User: I want to learn what makes a nanobody better against one target, a bacterial DUF4160 domain-containing protein. Here are the sequences I'm starting from.
Target: MTRLHHNRNWKIEVFGREHGIPHFHLRWPDGRASIAIETLEVIIGNPPTIIIAEAREWAEINRERLWSAWHELNRR
Starting nanobody: QVQLQESGGGLVQAGGSLRLSCAASGSIFSLNQMGWYRQAPGKQRELVAHSYLRGFIYYADSVKGRFTISRDNAKNTVYLQMNSLKPEDTAVYYCNAALYSPNFEETEYWGQGTQVTVSS

The predicted pose of the binder on its target:
């Protein structure tokens, strides 16, 4: 499972075969970012303020889904 | 530098309990992730539980409700309380830990393993 949420403006995906700090990907038309699951800090990328704010709100409510997807796809 | 030392393994009857401990030495930062893997003979190593620094805990489905992970951050020590043990839990249990740099680079550490044997 690689896509957890999307709307017209952005989407959240978790990829497999990744290592390091547990993270998800935030994508929008002009770019992408990697966000730490535990802290919701931006690891890589420069998301627009409105997009990261909306994504953080979704992620707070859906932390268990993010953690489950990470472990399902990246457990090694 | 960082060394993980497991203890608490042994032989126990089915239905019994054991408590594993893993102490990290090397006098560095609190470890971001500490947990337990296990490997039975002829099987792939599997994740049993992870404890993250900010309190999230993961359990494999096979151990949920029977095993409890906890940690003492002041001692850099993680524990695994194993209750209602089954012969299928027989394995070498490995402590595992990770530290992340400010740049989010991971350094991973492994213990030498401790044998848990559950007799029927």
């Amino acid at each position: 499972m690689t896509r957890l949420h999307h709307n017209r403006n952005w989407k959240i995906e978790v990829f497999g075969r990744e290592h390091g700090i547990p993270h998800f990907h935030l994508r929008w038309p002009d770019g992408r970012a990697s966000i730490a699951i535990e802290t919701l800090e931006v690891i890589i990328g420069n998301p627009p303020t409105i997009i990261i704010a909306e994504a953080r709100e979704w992620a707070e409510i859906n932390r268990e889904r993010l953690w489950s997807a990470w472990h399902e796809l990246n457990r090694r | 530098q960082v060394q993980l030392q497991e203890s608490g393994g042994g032989l126990v009857q089915a239905g019994g309990s054991l408590r594993l401990s893993c102490a990290a030495s090397g006098s560095i930062f609190s470890l971001n992730q500490m947990g337990w893997y296990r490997q039975a003979p002829g099987k792939q190593r599997e994740l049993v539980a992870h404890s993250y620094l900010r309190g999230f805990i993961y359990y494999a489905d096979s151990v949920k409700g029977r095993f409890t992970i906890s940690r003492d951050n002041a001692k850099n020590t993680v524990y695994l309380q194993m209750n209602s043990l089954k012969p299928e839990d027989t394995a070498v249990y490995y402590c595992n830990a990770a530290l992340y740099s400010p740049n989010f680079e991971e350094t991973e550490y492994w213990g030498q393993g401790t044998q848990v044997t559950v007799s029927s």
How does this design sit?

Advisor: One caution first: every structure and every binding outcome we discuss comes from computation, not from a laboratory measurement. Residues are numbered sequentially along each chain, so the nanobody's numbers don't follow an antibody scheme.

In the modelled complex, the binder's CDR2 and CDR3 do most of the work. From CDR2, Tyr52 packs against the target's Pro22, Trp67 and His71 and hydrogen-bonds to His71. Arg54 lies over target Glu38 and Thr39, and its backbone hydrogen-bonds to Glu38. Phe56 rests on target Trp67, while Tyr58 packs on His71 and hydrogen-bonds to Arg75. From CDR3, Tyr100 covers target Gly20 and Ile21, Phe104 sits against Ile21 and Ile43, and the side chain of Glu106 hydrogen-bonds to the backbone of Gly20. Framework Tyr37 packs on target Arg76.

User: Take Ala98 in CDR3, which has no steady target contact. Does the substitution A98M compromise predicted binding relative to the parent?

Advisor: Yes, the prediction is that it compromises binding, so the parent keeps Ala98. The model doesn't settle on a reliable placement for Met98, so there are no new contacts to read. Methionine is much larger than alanine, and the extra bulk may disturb the loop.

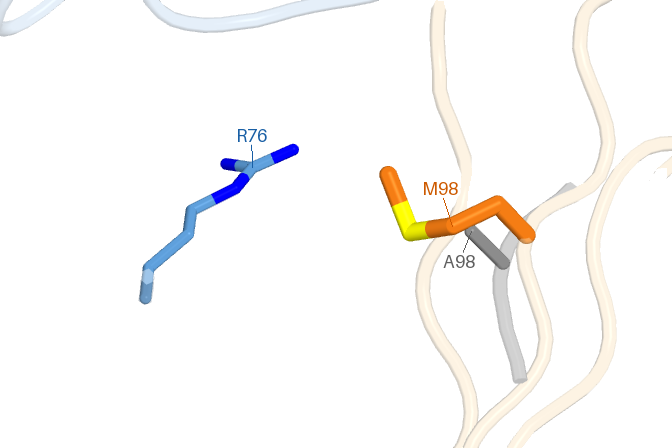
Close-up of A98M near target Arg76, with the old side chain in gray, the new one in orange and the target's residues in blue. Throughout, dashed lines are the polar contacts of just the one model drawn; the discussion ignores those that don't recur across predictions.

User: Next is R54L in CDR2, where Arg54 packs on target Glu38 and Thr39. Which way does predicted binding move?

Advisor: Downward: binding is predicted to deteriorate, and Arg54 stays. The arginine's positive charge suits a spot beside the acidic Glu38, and leucine gives that up, which may be the cost. The variant's own pose is too uncertain to confirm it.

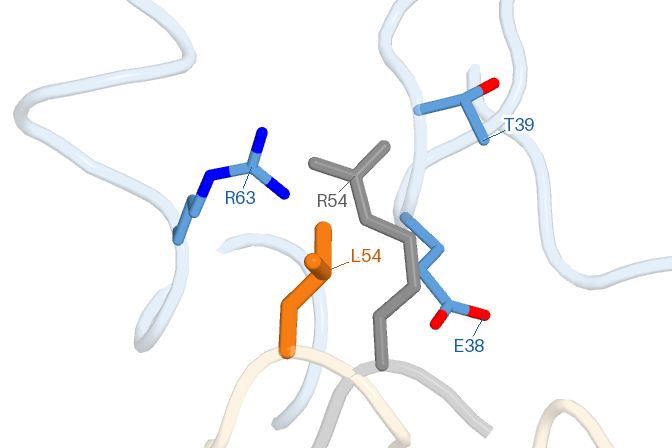
Close-up of R54L with target Glu38, Thr39 and Arg63.

User: Now CDR3's Tyr100, which lies on target Gly20 and Ile21. How would you tag Y100I: better, worse or tie?

Advisor: Worse, by prediction, and the parent is unchanged. Isoleucine is greasy enough for Ile21, but it lacks tyrosine's broad aromatic ring, and that loss of surface is a likely reason. No trustworthy pose emerges to show where Ile100 would go.

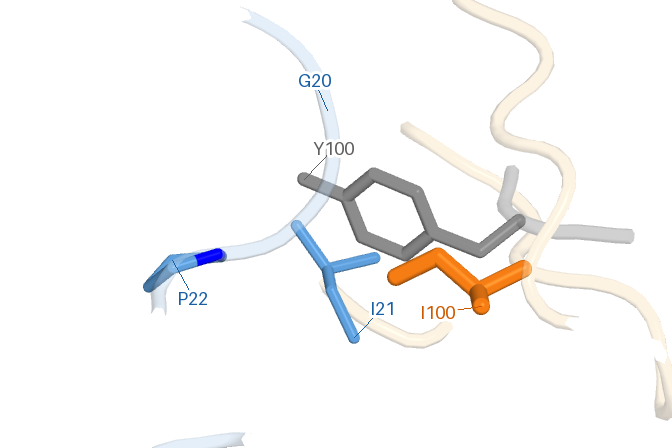
Close-up of Y100I with target Gly20, Ile21 and Pro22.

User: Phe56 in CDR2 packs on target Trp67. Does F56R give the binder better predicted affinity than the parent has?

Advisor: No, the predicted affinity is poorer, and Phe56 remains. Target Arg63 is close by, so a second positive charge here probably meets repulsion. The modelled position of Arg56 is not dependable, so this rests on charge alone.

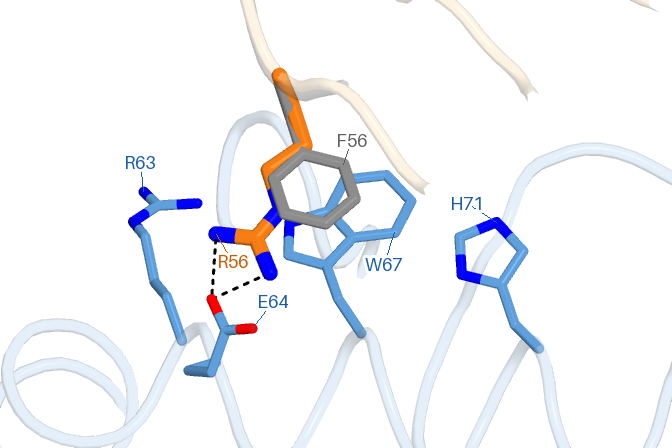
Close-up of F56R with target Arg63, Glu64, Trp67 and His71.

User: What about the opposite charge at the same place? Does F56D compromise predicted binding?

Advisor: No, it's a predicted improvement, and Asp56 is carried forward in the new parent. Phe56 only packed on target Trp67. Asp56 still touches Trp67, adds a hydrogen bond to it, and forms a salt bridge with Arg63. Opposite charges meeting there is the likely gain.

The neighbors shift too. Binder Leu47 now packs on His71, Tyr58 reaches Trp67, and Tyr52 trades its packing on Pro22 and His71 for packing on Glu38.

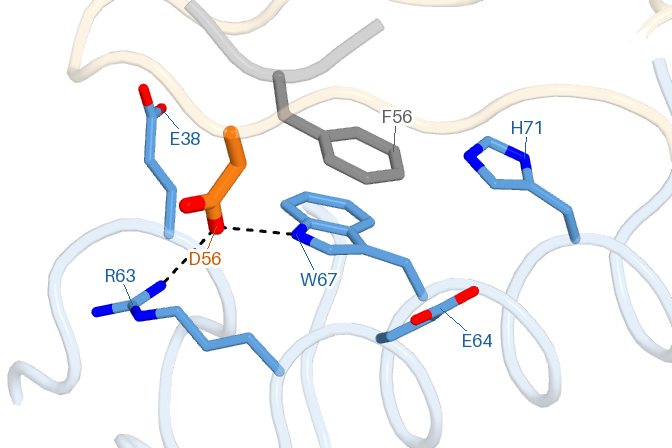
Close-up of F56D with target Glu38, Arg63, Glu64, Trp67 and His71.

User: Now a double step on that parent: R54L + F104Y. Arg54 is the CDR2 residue beside target Glu38, and Phe104 is the CDR3 residue against Ile21, Glu41 and Ile43. Which direction does predicted binding take?

Advisor: Upward: binding is predicted to improve, and both substitutions join the parent. Leu54 keeps the backbone hydrogen bond to target Glu38 and still packs on it. Tyr104 keeps its backbone pairing with Ile21 and its packing on Ile21 and Ile43, and now hydrogen-bonds to Glu41.

That new polar contact is a plausible source of the gain, but the two changes came together, so the credit can't be divided. R54L alone was predicted to be worse, though on the earlier parent with Phe56.

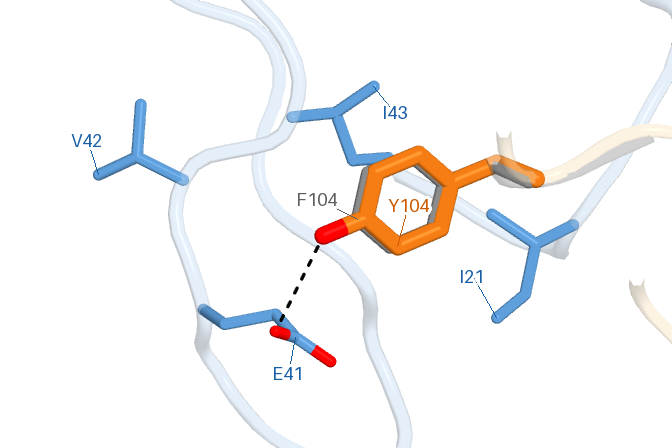
Close-up of F104Y, from the step R54L + F104Y, with target Ile21, Glu41, Val42 and Ile43.

User: The parent now carries Leu54, Asp56 and Tyr104. How do you tag A98M on this background?

Advisor: Worse, again a prediction, so Ala98 stays. Met98 gains only a marginal contact with target Arg76. Meanwhile Tyr104 loses its backbone hydrogen bond with Ile21, Glu106 its packing on Gly20, and Trp110 its packing on Arg76. The larger side chain probably disturbs CDR3 more than it contributes.

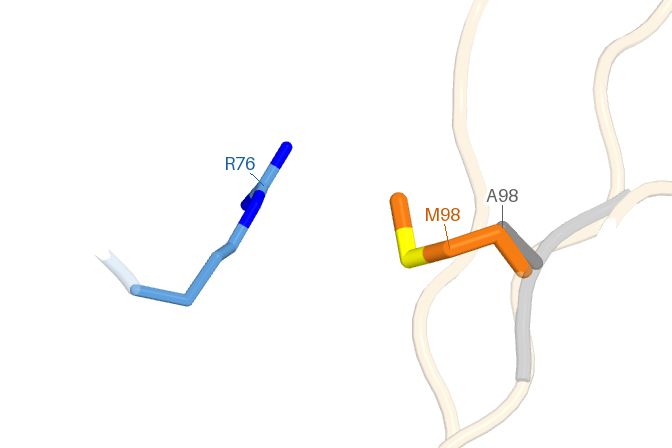
Close-up of A98M on the updated parent, with target Arg76.

User: Back to Tyr100, which now packs on target Gly20, Ile21 and Pro22. Does Y100K give better predicted affinity than the parent?

Advisor: No, much poorer affinity is predicted, and Tyr100 is kept. Lysine brings a charge and no aromatic ring to a largely nonpolar patch, a likely mismatch. The model finds no placement for it that can be relied on.

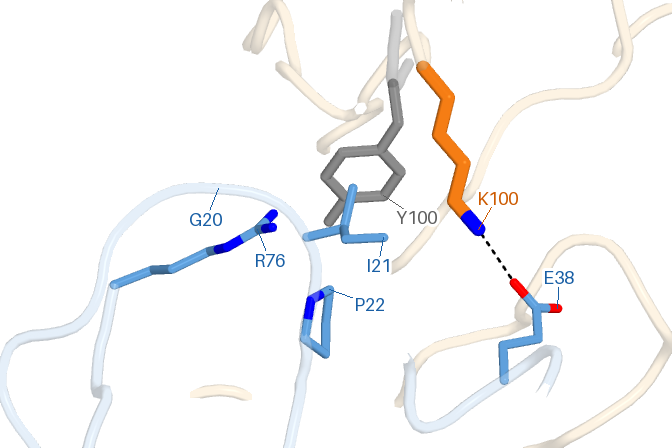
Close-up of Y100K with target Gly20, Ile21, Pro22, Glu38 and Arg76.

User: Tyr52 in CDR2 packs on target Glu38 and Trp67 and hydrogen-bonds to His71. Does Y52M compromise predicted binding?

Advisor: Yes, and by a large margin in the prediction; the parent keeps Tyr52. Methionine can offer greasy contact, but it has neither the aromatic ring nor the hydroxyl, so it probably can't replace both of tyrosine's roles. Its pose is too unsure to say what remains.

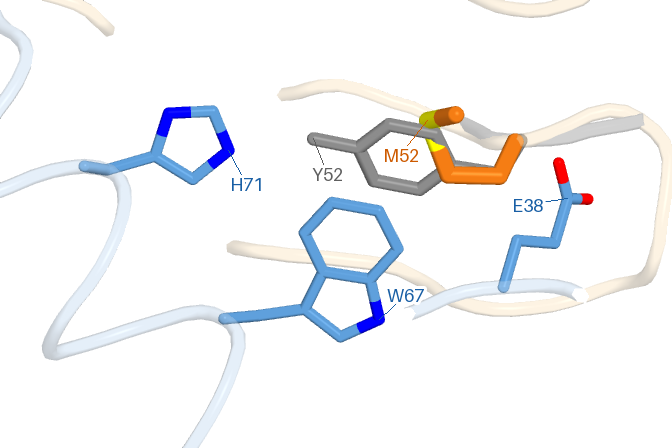
Close-up of Y52M, with the variant laid onto the earlier design's pose, and target Glu38, Trp67 and His71.

User: Ile28 in CDR1 has no steady contact with the target. Where does I28T move predicted binding?

Advisor: No directional change is predicted, and the parent stays as it is. Thr28 doesn't touch the target steadily either, so a near-neutral result fits a position outside the interface.

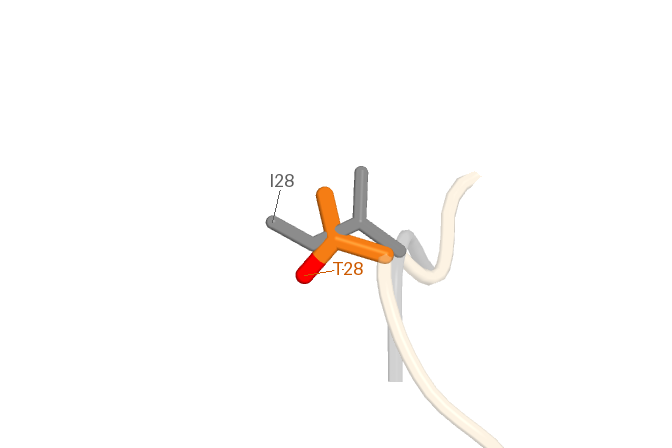
Close-up of I28T, where no target residue is close enough to be drawn.

User: Tyr104 pairs with target Ile21 through its backbone, packs on Ile21 and Ile43, and hydrogen-bonds to Glu41. How do you tag Y104R?

Advisor: Worse, as predicted, so Tyr104 remains. Arg104 still packs on Ile21 and Ile43, but both hydrogen bonds disappear. A positive charge might seem suited to Glu41, yet no contact with it is modelled, and the lost hydrogen bonds are the likelier explanation.

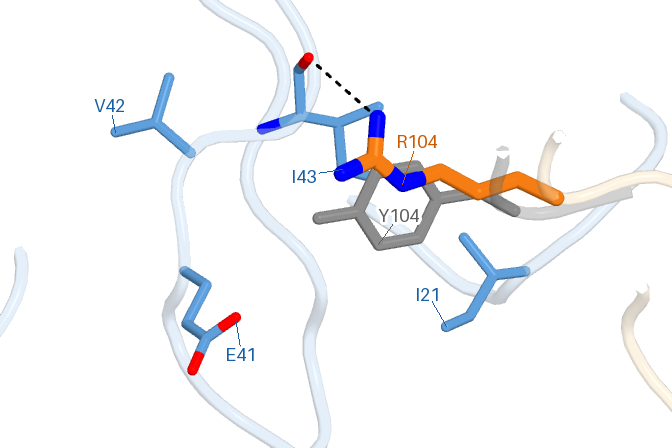
Close-up of Y104R with target Ile21, Glu41, Val42 and Ile43.

User: In CDR2, Leu53 hydrogen-bonds to target Glu38 through its backbone. Does L53Y give better predicted affinity than the parent?

Advisor: No, poorer affinity is predicted, and Leu53 stays. The backbone hydrogen bond is gone, and Tyr53 keeps only a faint contact with Glu38. The bulkier ring may push this stretch of the loop out of place.

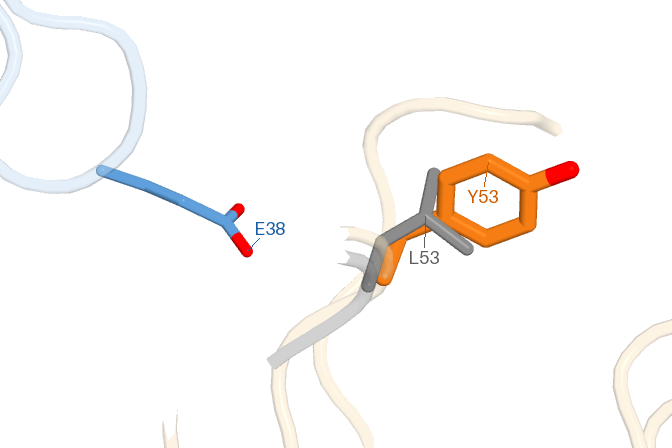
Close-up of L53Y with target Glu38.

User: Returning to Tyr104, does Y104M compromise predicted binding?

Advisor: Yes, it is predicted to compromise it, and the parent holds. This comparison is informative: Met104 keeps the backbone pairing with target Ile21 and the packing on Ile21 and Ile43. Only the hydrogen bond to Glu41 is missing, which suggests that tyrosine's polar group matters here.

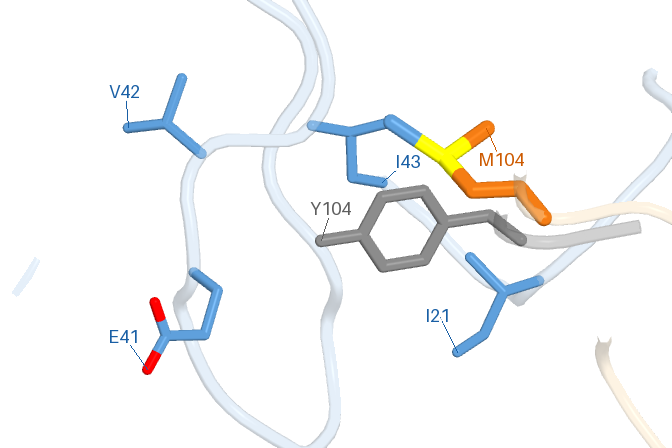
Close-up of Y104M with target Ile21, Glu41, Val42 and Ile43.

User: And Y104I at the same position: which direction?

Advisor: Sharply downward in the prediction, so Tyr104 stays. Ile104 has no polar group for Glu41, but the loss goes further. It barely meets target Gly20, the contacts with Ile21 and Ile43 vanish, and binder Trp110 no longer packs on Arg76. Why isoleucine does so much more harm than methionine isn't clear from the contacts.

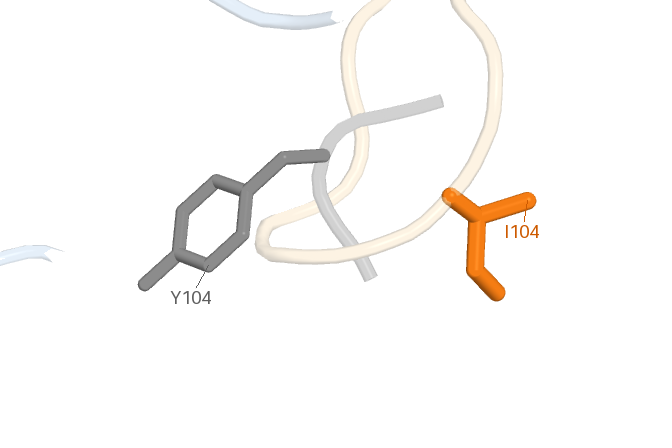
Close-up of Y104I, with the old binder laid onto the new pose and no target residue close enough to be drawn.

User: Glu106 in CDR3 packs on target Gly20 and forms a salt bridge with Arg76. How do you tag E106S?

Advisor: Better, by prediction, and Ser106 enters the parent. The contacts don't readily explain it. The salt bridge with Arg76 goes, as do Tyr100's packing on Gly20, Tyr104's hydrogen bond to Glu41 and Glu108's packing on Arg76. In return, Ser106 packs on both Gly20 and Ile21. Perhaps a small side chain simply fits more closely there.

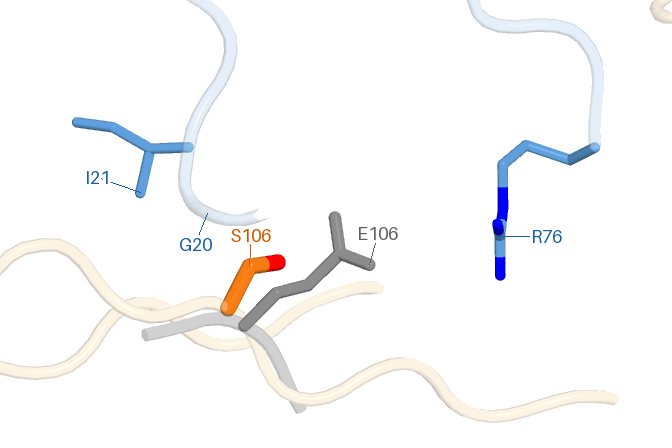
Close-up of E106S with target Gly20, Ile21 and Arg76.

User: On this parent, with Ser106 added, does I28T give better predicted affinity?

Advisor: No, about equal affinity is predicted, so Ile28 is retained. As before, neither side chain has a steady target contact, which fits the lack of effect.

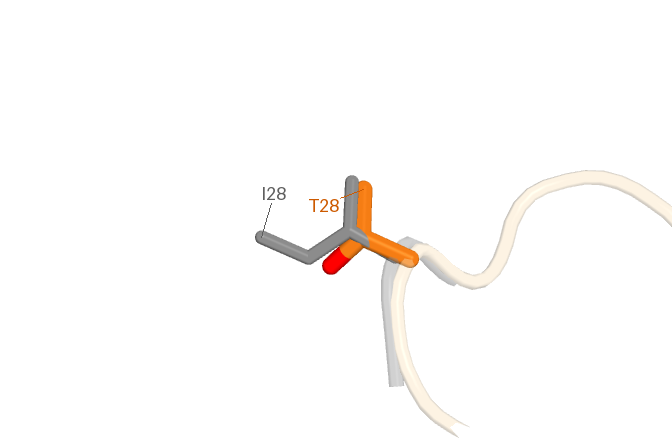
Close-up of I28T on the parent with Ser106, where no target residue is close enough to be drawn.

User: Which design comes out best overall, then?

Advisor: The parent carrying R54L, F56D, F104Y and E106S, which is predicted to bind far better than the starting design.
Best design: QVQLQESGGGLVQAGGSLRLSCAASGSIFSLNQMGWYRQAPGKQRELVAHSYLLGDIYYADSVKGRFTISRDNAKNTVYLQMNSLKPEDTAVYYCNAALYSPNYESTEYWGQGTQVTVSS

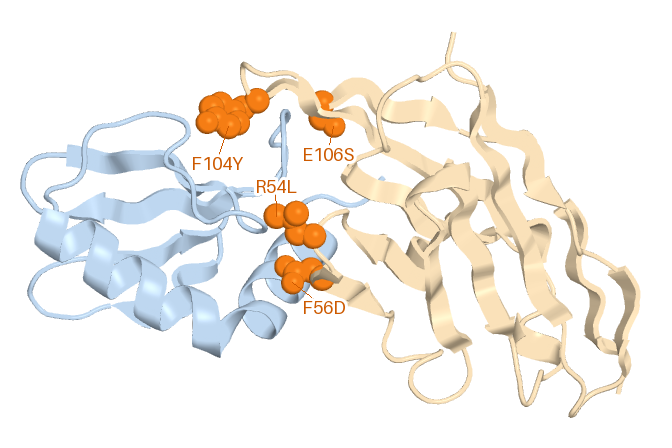
The whole final complex, with the target in pale blue, the binder in pale orange and the side chains that differ from the start as orange spheres.

User: So what does this target want from a binder?

Advisor: The predictions favor aromatic side chains at two binder positions. Tyr52 serves target Glu38, Trp67 and His71, and methionine is predicted to be far worse there. Tyr100 covers Ile21 and Pro22, where isoleucine and lysine both fall short.

At position 56, they favor a negative charge facing target Arg63: aspartate beats phenylalanine, and arginine does worse. At 104, tyrosine is favored over arginine, methionine and isoleucine. Its hydrogen bond to Glu41 may help, but that contact is absent from the final model, so the backbone pairing with Ile21 and the packing on Ile21 and Ile43 probably matter too.

At 106, small serine is favored over glutamate, even at the cost of a salt bridge. Glu108 forms one with target Arg76 in the final model. Leucine at 53 is favored over tyrosine, keeping the backbone hydrogen bond to Glu38. Leucine at 54 remains uncertain, since it did worse alone and better only alongside F104Y.

What to avoid, on these predictions, is bulk at 98, positive charge at 56 or 100, and the loss of the tyrosines at 52, 100 and 104. Position 28 appears neutral to threonine, so it offers little leverage.